The binder covers a patch of a phospholipase D-like domain-containing protein from an unclassified Methylocystis, where a helix bearing a methionine between arginines lies beside an acidic stretch, a proline-containing loop and the C-terminal tail.

Target sequence: MRFLFLAALAAMTLAPTPQPAGLLAEEPTFAGVRVLYGPGEGFGSVDARLIGEARRTIDMAAYVLTDRSLLTALGRAAMRGVKVRIYLDGEEMGRGASAIEEIADTPNIDIRRKGRSRDLMHLKSYQVDGRVLRSGSANFSISGEVYQDNDLIVIDSPQMAARFRDAFERLWSRPDNQRIGFR

Starting design, a 67-residue minibinder: MTKEEKRKLAIKQLHARFHRLSKEPAKKYYKGLDDGDKKAVKKYLDALNMLFDQFLKEKREIMEKYA

In silico complex, binder last:
């Protein structure tokens, strides 16, 4: 059985394979992975599309979350019934603090931040629908999305999304987390 | 009630109301599919986007009123 699987895989790599329509519309990819280098490669459009296509869940760990268009997209996903969880650093909220507070009471949004610590929650990552993982150096800010030298990594893999969710659950379940919003 | 208590209650009521309202576009969406309306998805998404914009507007009004 192992050798038949390897032979079938080798035969599959010889045939031309059309790109899946509607999944990671930008090309090229390698094994469901796309890497972009900012500035100038449309990070905002990639993040807006991934969030806009969400149907079930978003789990986001964000060091800086100040981009109001992305915050609006998260709120709109929640209004569609997408379950949105946002985990923030304990001290870094930046200029987006009022915008984060504005969306915090949206139905289907849950927001927590790390308790006081010298150790940052420094991720800039989210999963969508247990299927796609976004990672990279770019904060969810105008600076990170548009001006800074960053990478943005999109991984279309249920396995990698699940690995991220496992890490996210460990952050989310910390006993000293602080809730944001009326709840 | 204090101003803070009034604000918290108003936000709780806003949350509950918009949770209920967010379910209404789905009824029209499924009816549109049954009737063969090819624009049903767009109408659904437009209605929800307008609903979220209204939520933000009303939340800002509550926060200003009880500032």
């Amino acid at each position: 059985m192992r050798f038949l699987f390897l032979a079938a895989l080798a035969a599959m790599t010889l045939a031309p394979t059309p790109q899946p329509a509607g999944l990671l519309a930008e090309e090229p990819t390698f094994a469901g992975v796309r890497v972009l280098y900012g500035p100038g490669e449309g990070f905002g459009s990639v993040d807006a599309r991934l969030i806009g296509e969400a149907r079930r869940t978003i789990d986001m760990a964000a060091y800086v979350l100040t981009d109001r268009s992305l915050l609006t997209a998260l709120g709109r996903a929640a209004m569609r019934g997408v379950k949105v969880r946002i985990y923030l650093d304990g001290e870094e909220m930046g200029r987006g603090a009022s915008a984060i507070e504005e969306i915090a009471d949206t139905p289907n949004i849950d927001i927590r931040r790390k308790g006081r610590s010298r150790d940052l929650m420094h991720l800039k990552s989210y999963q969508v629908d247990g299927r796609v993982l976004r990672s990279g150096s770019a904060n969810f800010s105008i600076s990170g999305e548009v001006y800074q030298d960053n990478d943005l990594i999109v991984i279309d893999s249920p396995q990698m999304a699940a690995r991220f969710r496992d890490a996210f659950e460990r952050l989310w379940s910390r006993p000293d987390n602080q809730r944001i919003g009326f709840r | 009630m204090t101003k803070e208590e009034k604000r918290k209650l108003a936000i709780k009521q806003l949350h509950a109301r918009f949770h209920r309202l967010s379910k209404e576009p789905a009824k029209k969406y499924y009816k549109g599919l049954d009737d063969g309306d090819k624009k049903a998805v767009k109408k659904y998404l437009d209605a929800l986007n307008m609903l979220f914009d209204q939520f933000l507007k009303e939340k800002r009004e509550i926060m200003e009123k009880y500032a």

The binder's first helix lies against target Met79, Asp105, Pro107 and the tail. Its second runs from target Arg76 and Arg80 across to Glu102 and Asp105. All structures here are models, and every effect on binding is a computed judgment of the interface rather than a measurement. Each mutant is made from the best design so far, the reference.

## H19D

His19, on the binder's first helix, rests against target Pro107. What H19D does to predicted binding is reduce it sharply. The binder shifts, and Asp19 meets target Arg2 and Phe3 instead. A carboxylate is probably a poor partner for the nonpolar proline ring.

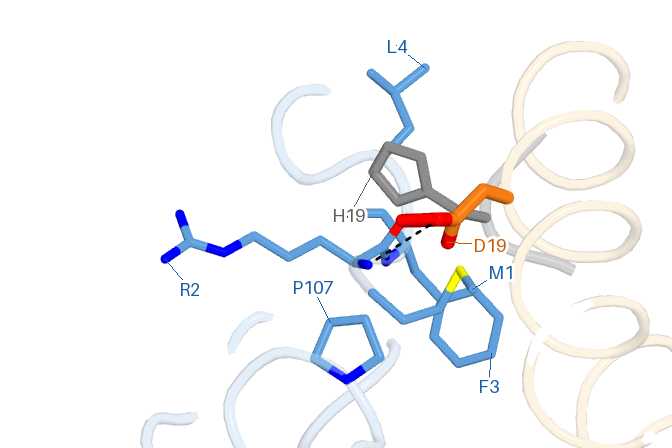
H19D with target Arg2, Phe3 and Pro107; the old side chain is gray, the new orange and the target's residues blue. Each close-up shows one of several predicted models, with close polar atoms joined by dashes; the discussion ignores those that don't recur across predictions.

## K59F

Lys59, on the second helix, forms a salt bridge with target Asp105 and hydrogen bonds to the backbone of Glu101 and Glu102. The prediction for K59F is much weaker binding. The mutant cannot be placed reliably, presumably because a phenyl ring supplies none of those polar interactions.

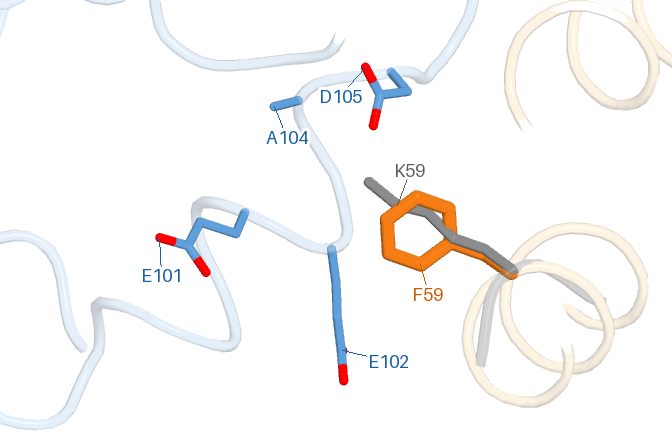
K59F with target Glu101, Glu102 and Asp105.

## K8R

Lys8, on the first helix, has no steady partner. With K8R, the predicted affinity improves, and this mutant becomes the reference. Arg8 lies against target Arg183, as do binder Ile11, Lys12 and His15, the last two leaving Phe182. The broad guanidinium may give the tail a better surface to settle on.

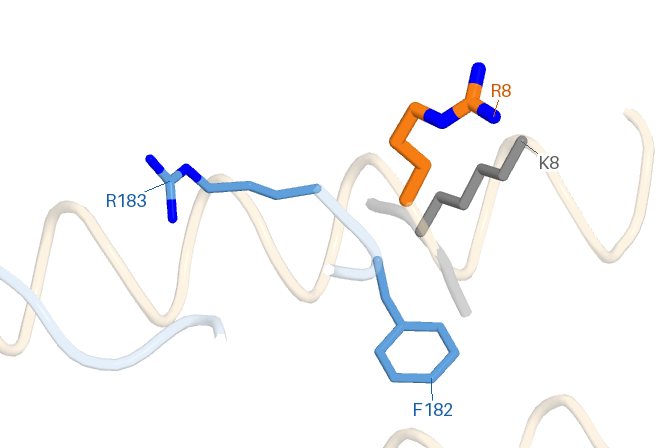
K8R with target Phe182 and Arg183.

## R7K

Neighboring binder Arg7 only grazes target Phe182. After R7K, the modelled complex is about as stable as before, so the reference stands. Lys7 leans on Phe182, while binder Arg8 moves from Arg183 to Phe182, apparently an even trade.

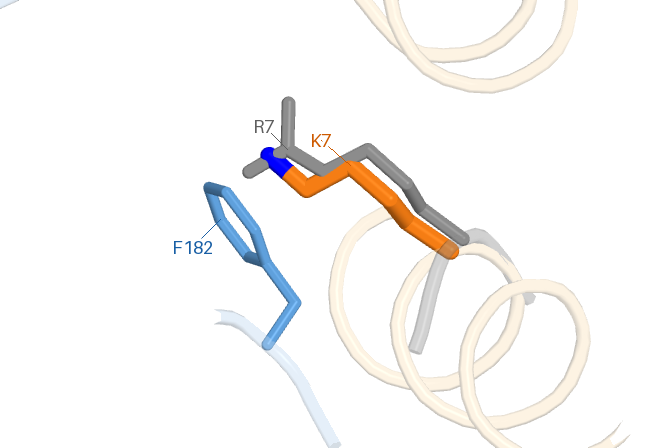
R7K with target Phe182.

## K59M

Binder Lys59 now touches target Phe182 as well as Glu101, Glu102 and Asp105. If K59M goes ahead, the reference is expected to remain by far the better binder. No dependable placement emerges. Methionine keeps roughly lysine's length and flexibility, which points to the charged amine as the important part.

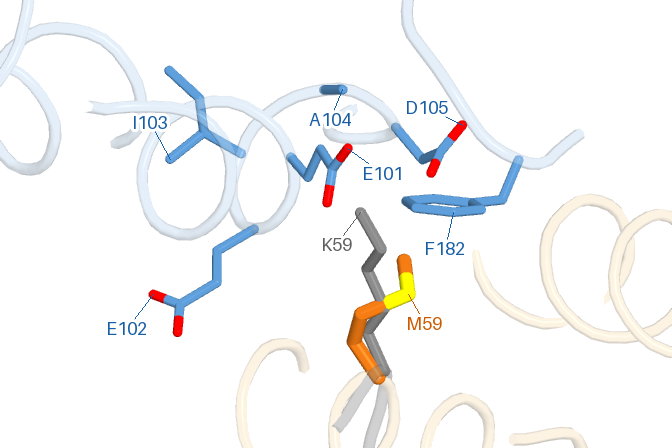
K59M with target Glu101, Glu102, Asp105 and Phe182.

## H15K

His15, on the first helix, contacts target Pro107 and Arg183. The computed effect of H15K is to improve binding greatly, and it joins K8R in the reference. Lys15 keeps only Pro107, but binder Phe18 moves from Pro107 to Met79, and binder Ala26 and Tyr29 meet target Arg80. The gain may come from this reseating of the helix.

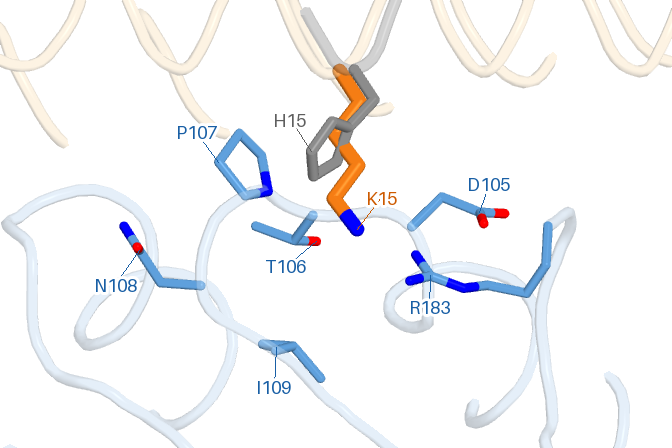
H15K with target Asp105, Pro107 and Arg183.

## R7L

In this reference, binder Arg7 rests on target Phe182. For R7L, the prediction is a large loss of binding. Leu7 still touches Phe182, but the binder shifts, losing first-helix contacts with target Arg80 and Arg55. Since lysine was tolerated earlier, a long, positive side chain may matter here.

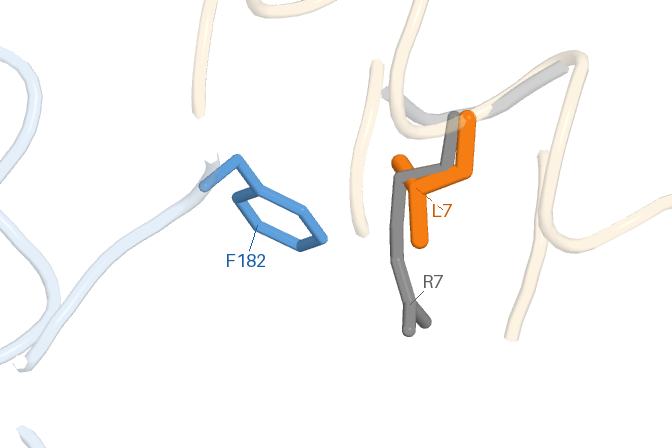
R7L with target Phe182.

## R60K

Arg60, on the second helix, pairs with target Glu102. With R60K, the computed affinity holds steady, and the reference is kept. Lys60 finds no lasting partner and binder Leu56 also leaves Glu102, suggesting that both contacts are dispensable.

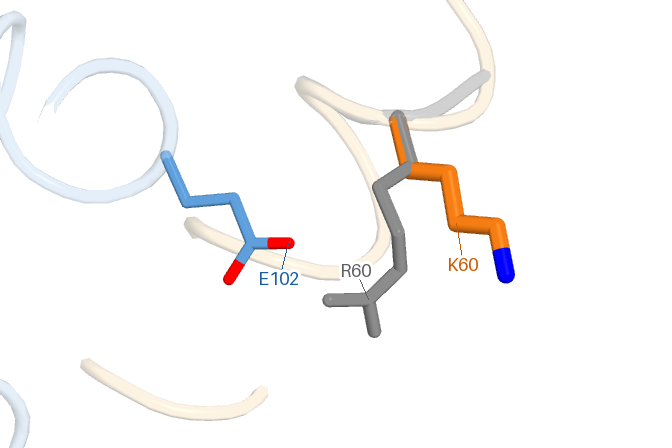
R60K with target Glu102.

## L48M

Leu48, on the second helix, sits against target Arg80. Owing to L48M, the modelled complex weakens considerably. Met48 reaches both Met79 and Arg80, but binder Ser22, Ala26 and Tyr29 lose their hold on those residues. The longer side chain may crowd out the first helix.

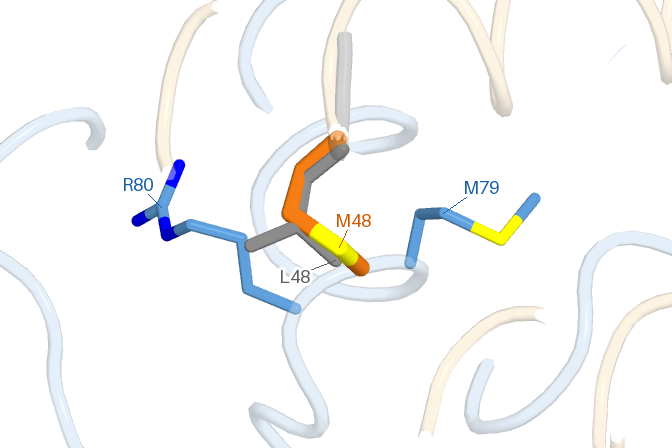
L48M with target Met79 and Arg80.

## A26G

Ala26, on the first helix, also touches target Arg80. With A26G in place, the mutant is predicted to match the reference, which stays. Gly26 hardly reaches Arg80, and binder Tyr30's hydrogen bond and Arg60's salt bridge disappear. The methyl group seems to contribute little by itself.

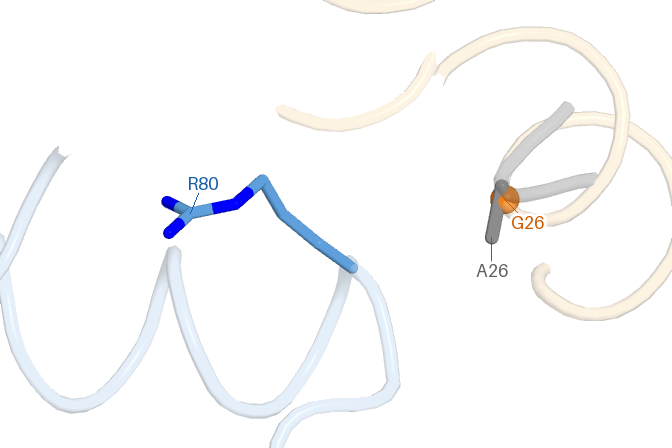
A26G with target Arg80.

## H19T

Binder His19 still lies against target Pro107. H19T does essentially nothing to predicted binding and is not carried forward. Thr19 keeps the proline contact, so the earlier trouble with aspartate probably reflects its charge more than the missing ring.

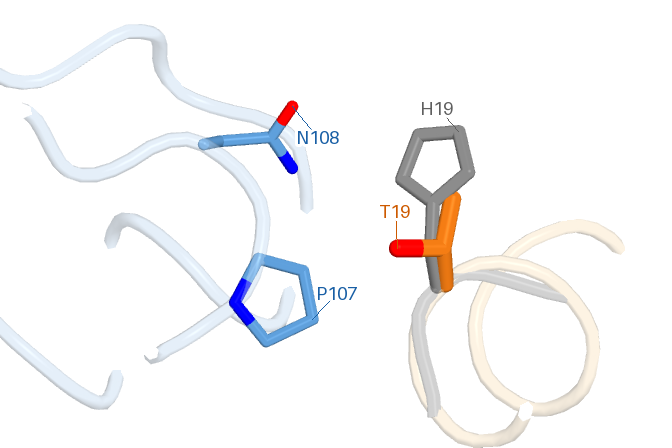
H19T with target Pro107 and Asn108.

## M63F

Met63, late in the second helix, contacts target Phe182. The computed call on M63F is strongly reduced binding. Phe63 makes no stable contact, and binder Phe18, Ala26 and Tyr29 come away from target Met79 and Arg80. Perhaps a rigid ring cannot fit where methionine can bend.

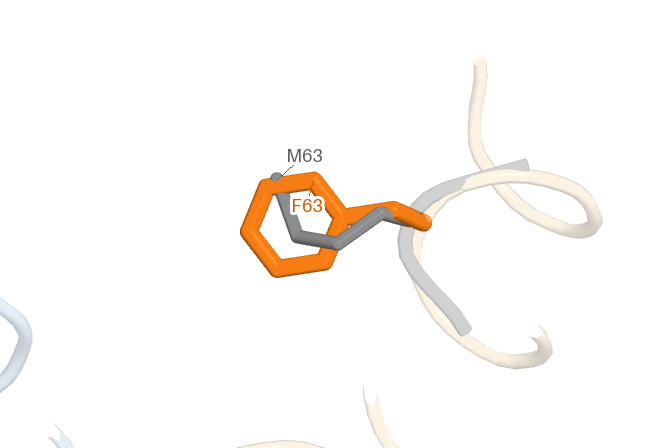
M63F on the binder.

## Y30L

Tyr30, on the first helix, lies against target Arg55 and Arg80 and hydrogen bonds to the latter's backbone. For Y30L, the predicted affinity falls steeply. Leu30 holds neither arginine, and other first-helix contacts go too. Leucine probably lacks the reach and flat aromatic face that suit arginine side chains.

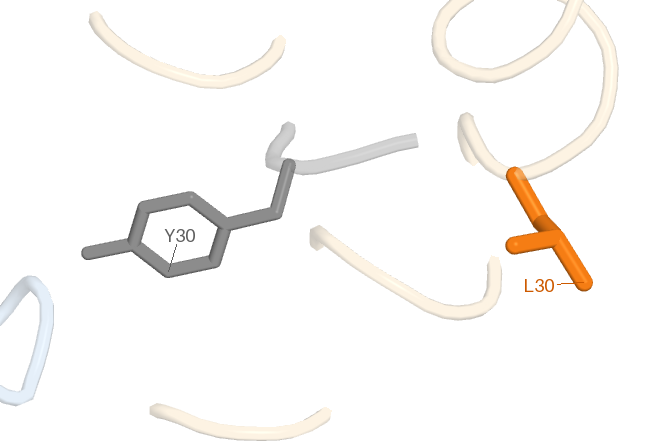
Y30L on the binder.

## D53Y

Asp53, on the second helix, forms a salt bridge with target Arg76. D53Y leaves the modelled complex about as strong as before, and the reference is unchanged. Tyr53 hydrogen bonds to Arg76 and lies against it and target Thr72, plausibly compensating for the lost charge pair.

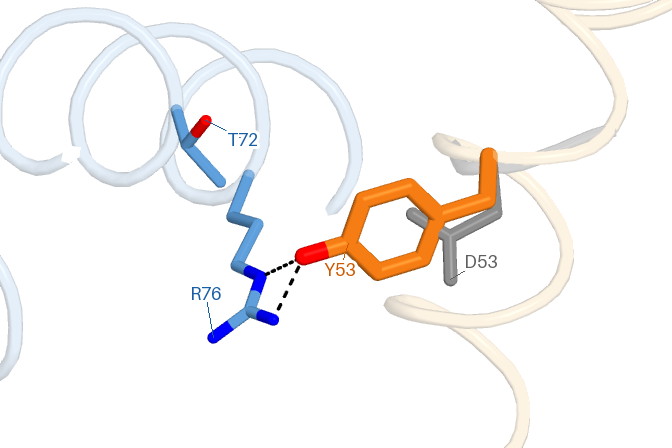
D53Y with target Thr72 and Arg76.

## F52Y

Phe52, on the second helix, nestles among target Thr72, Gly75, Arg76, Met79 and Thr106. If F52Y is made, the reference is predicted to bind far better than the mutant. Tyr52 has the same neighbors, but the binder shifts and loses first-helix contacts with Met79 and Arg80. The pocket likely has no room for a hydroxyl.

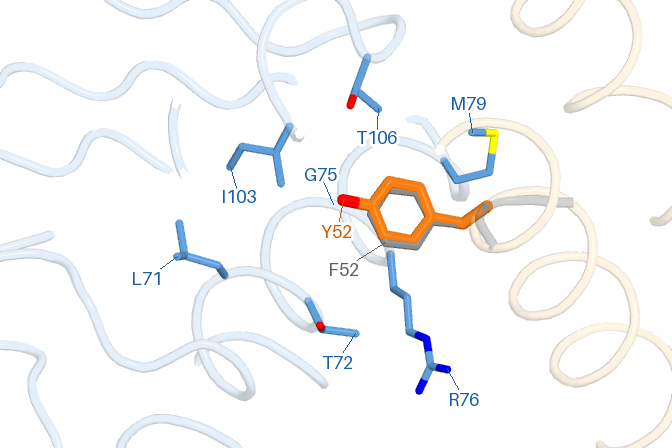
F52Y with target Thr72, Gly75, Arg76, Met79 and Thr106.

## D34S

Asp34, on the first helix, pairs with target Arg55. What D34S does to computed binding is reduce it. Ser34 has no regular partner and no other contacts change, so the missing salt bridge is the likely cause.

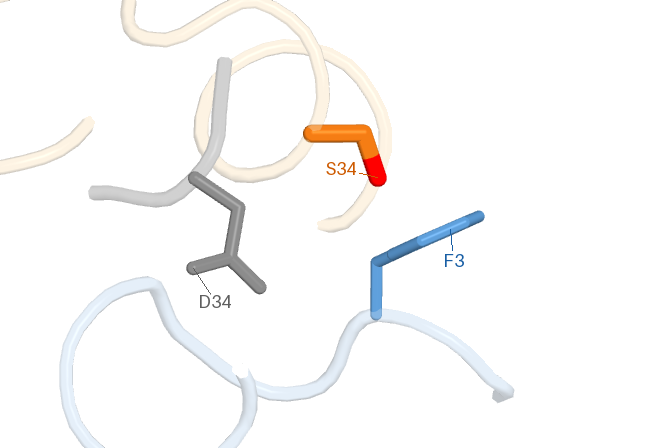
D34S with target Phe3.

## K59H

Binder Lys59 still ties target Asp105 to the backbone of Glu101 and Glu102. The prediction for K59H is much poorer binding. His59 touches Glu102 and hydrogen bonds to Asp105, but the salt bridge and backbone bonds vanish, along with first-helix contacts at Met79 and Arg80. Histidine is probably too short and too weakly charged.

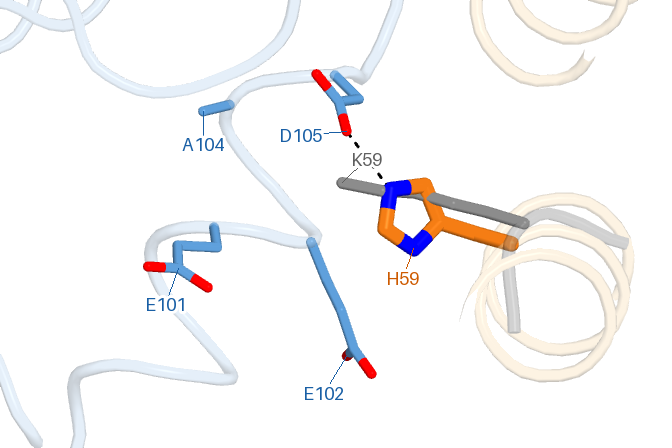
K59H with target Glu101, Glu102 and Asp105.

## What this target wants

The best design carries K8R and H15K. It is predicted to bind far better than the start, with a confidently modelled interface.

Final sequence: MTKEEKRRLAIKQLKARFHRLSKEPAKKYYKGLDDGDKKAVKKYLDALNMLFDQFLKEKREIMEKYA

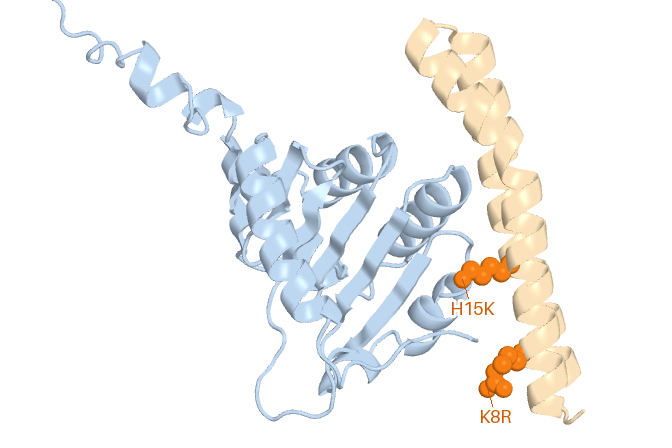
The final complex, with the target pale blue, the binder pale orange, and binder Arg8 and Lys15 as orange spheres.

The predictions favor three anchors on the binder: Lys59, with its charged amine among target Glu101, Glu102 and Asp105; Phe52, an unsubstituted ring beside target Gly75 and Met79; and Tyr30, an aromatic face against target Arg55 and Arg80, supported by acidic binder Asp34. They also favor long, positive side chains at binder positions 7, 8 and 15, leucine at 48 and flexible methionine at 63. Binder Thr19, Gly26, Tyr53 and Lys60 are each tolerated without gain.

The models argue against a carboxylate beside target Pro107, leucine at binder positions 7 or 30, an uncharged residue at 59, and extra length or bulk at 48, 52 or 63. Many of the large predicted losses pull the first helix away from target Arg80, even from a distance, so a side chain should suit its own neighbors while leaving both helices seated.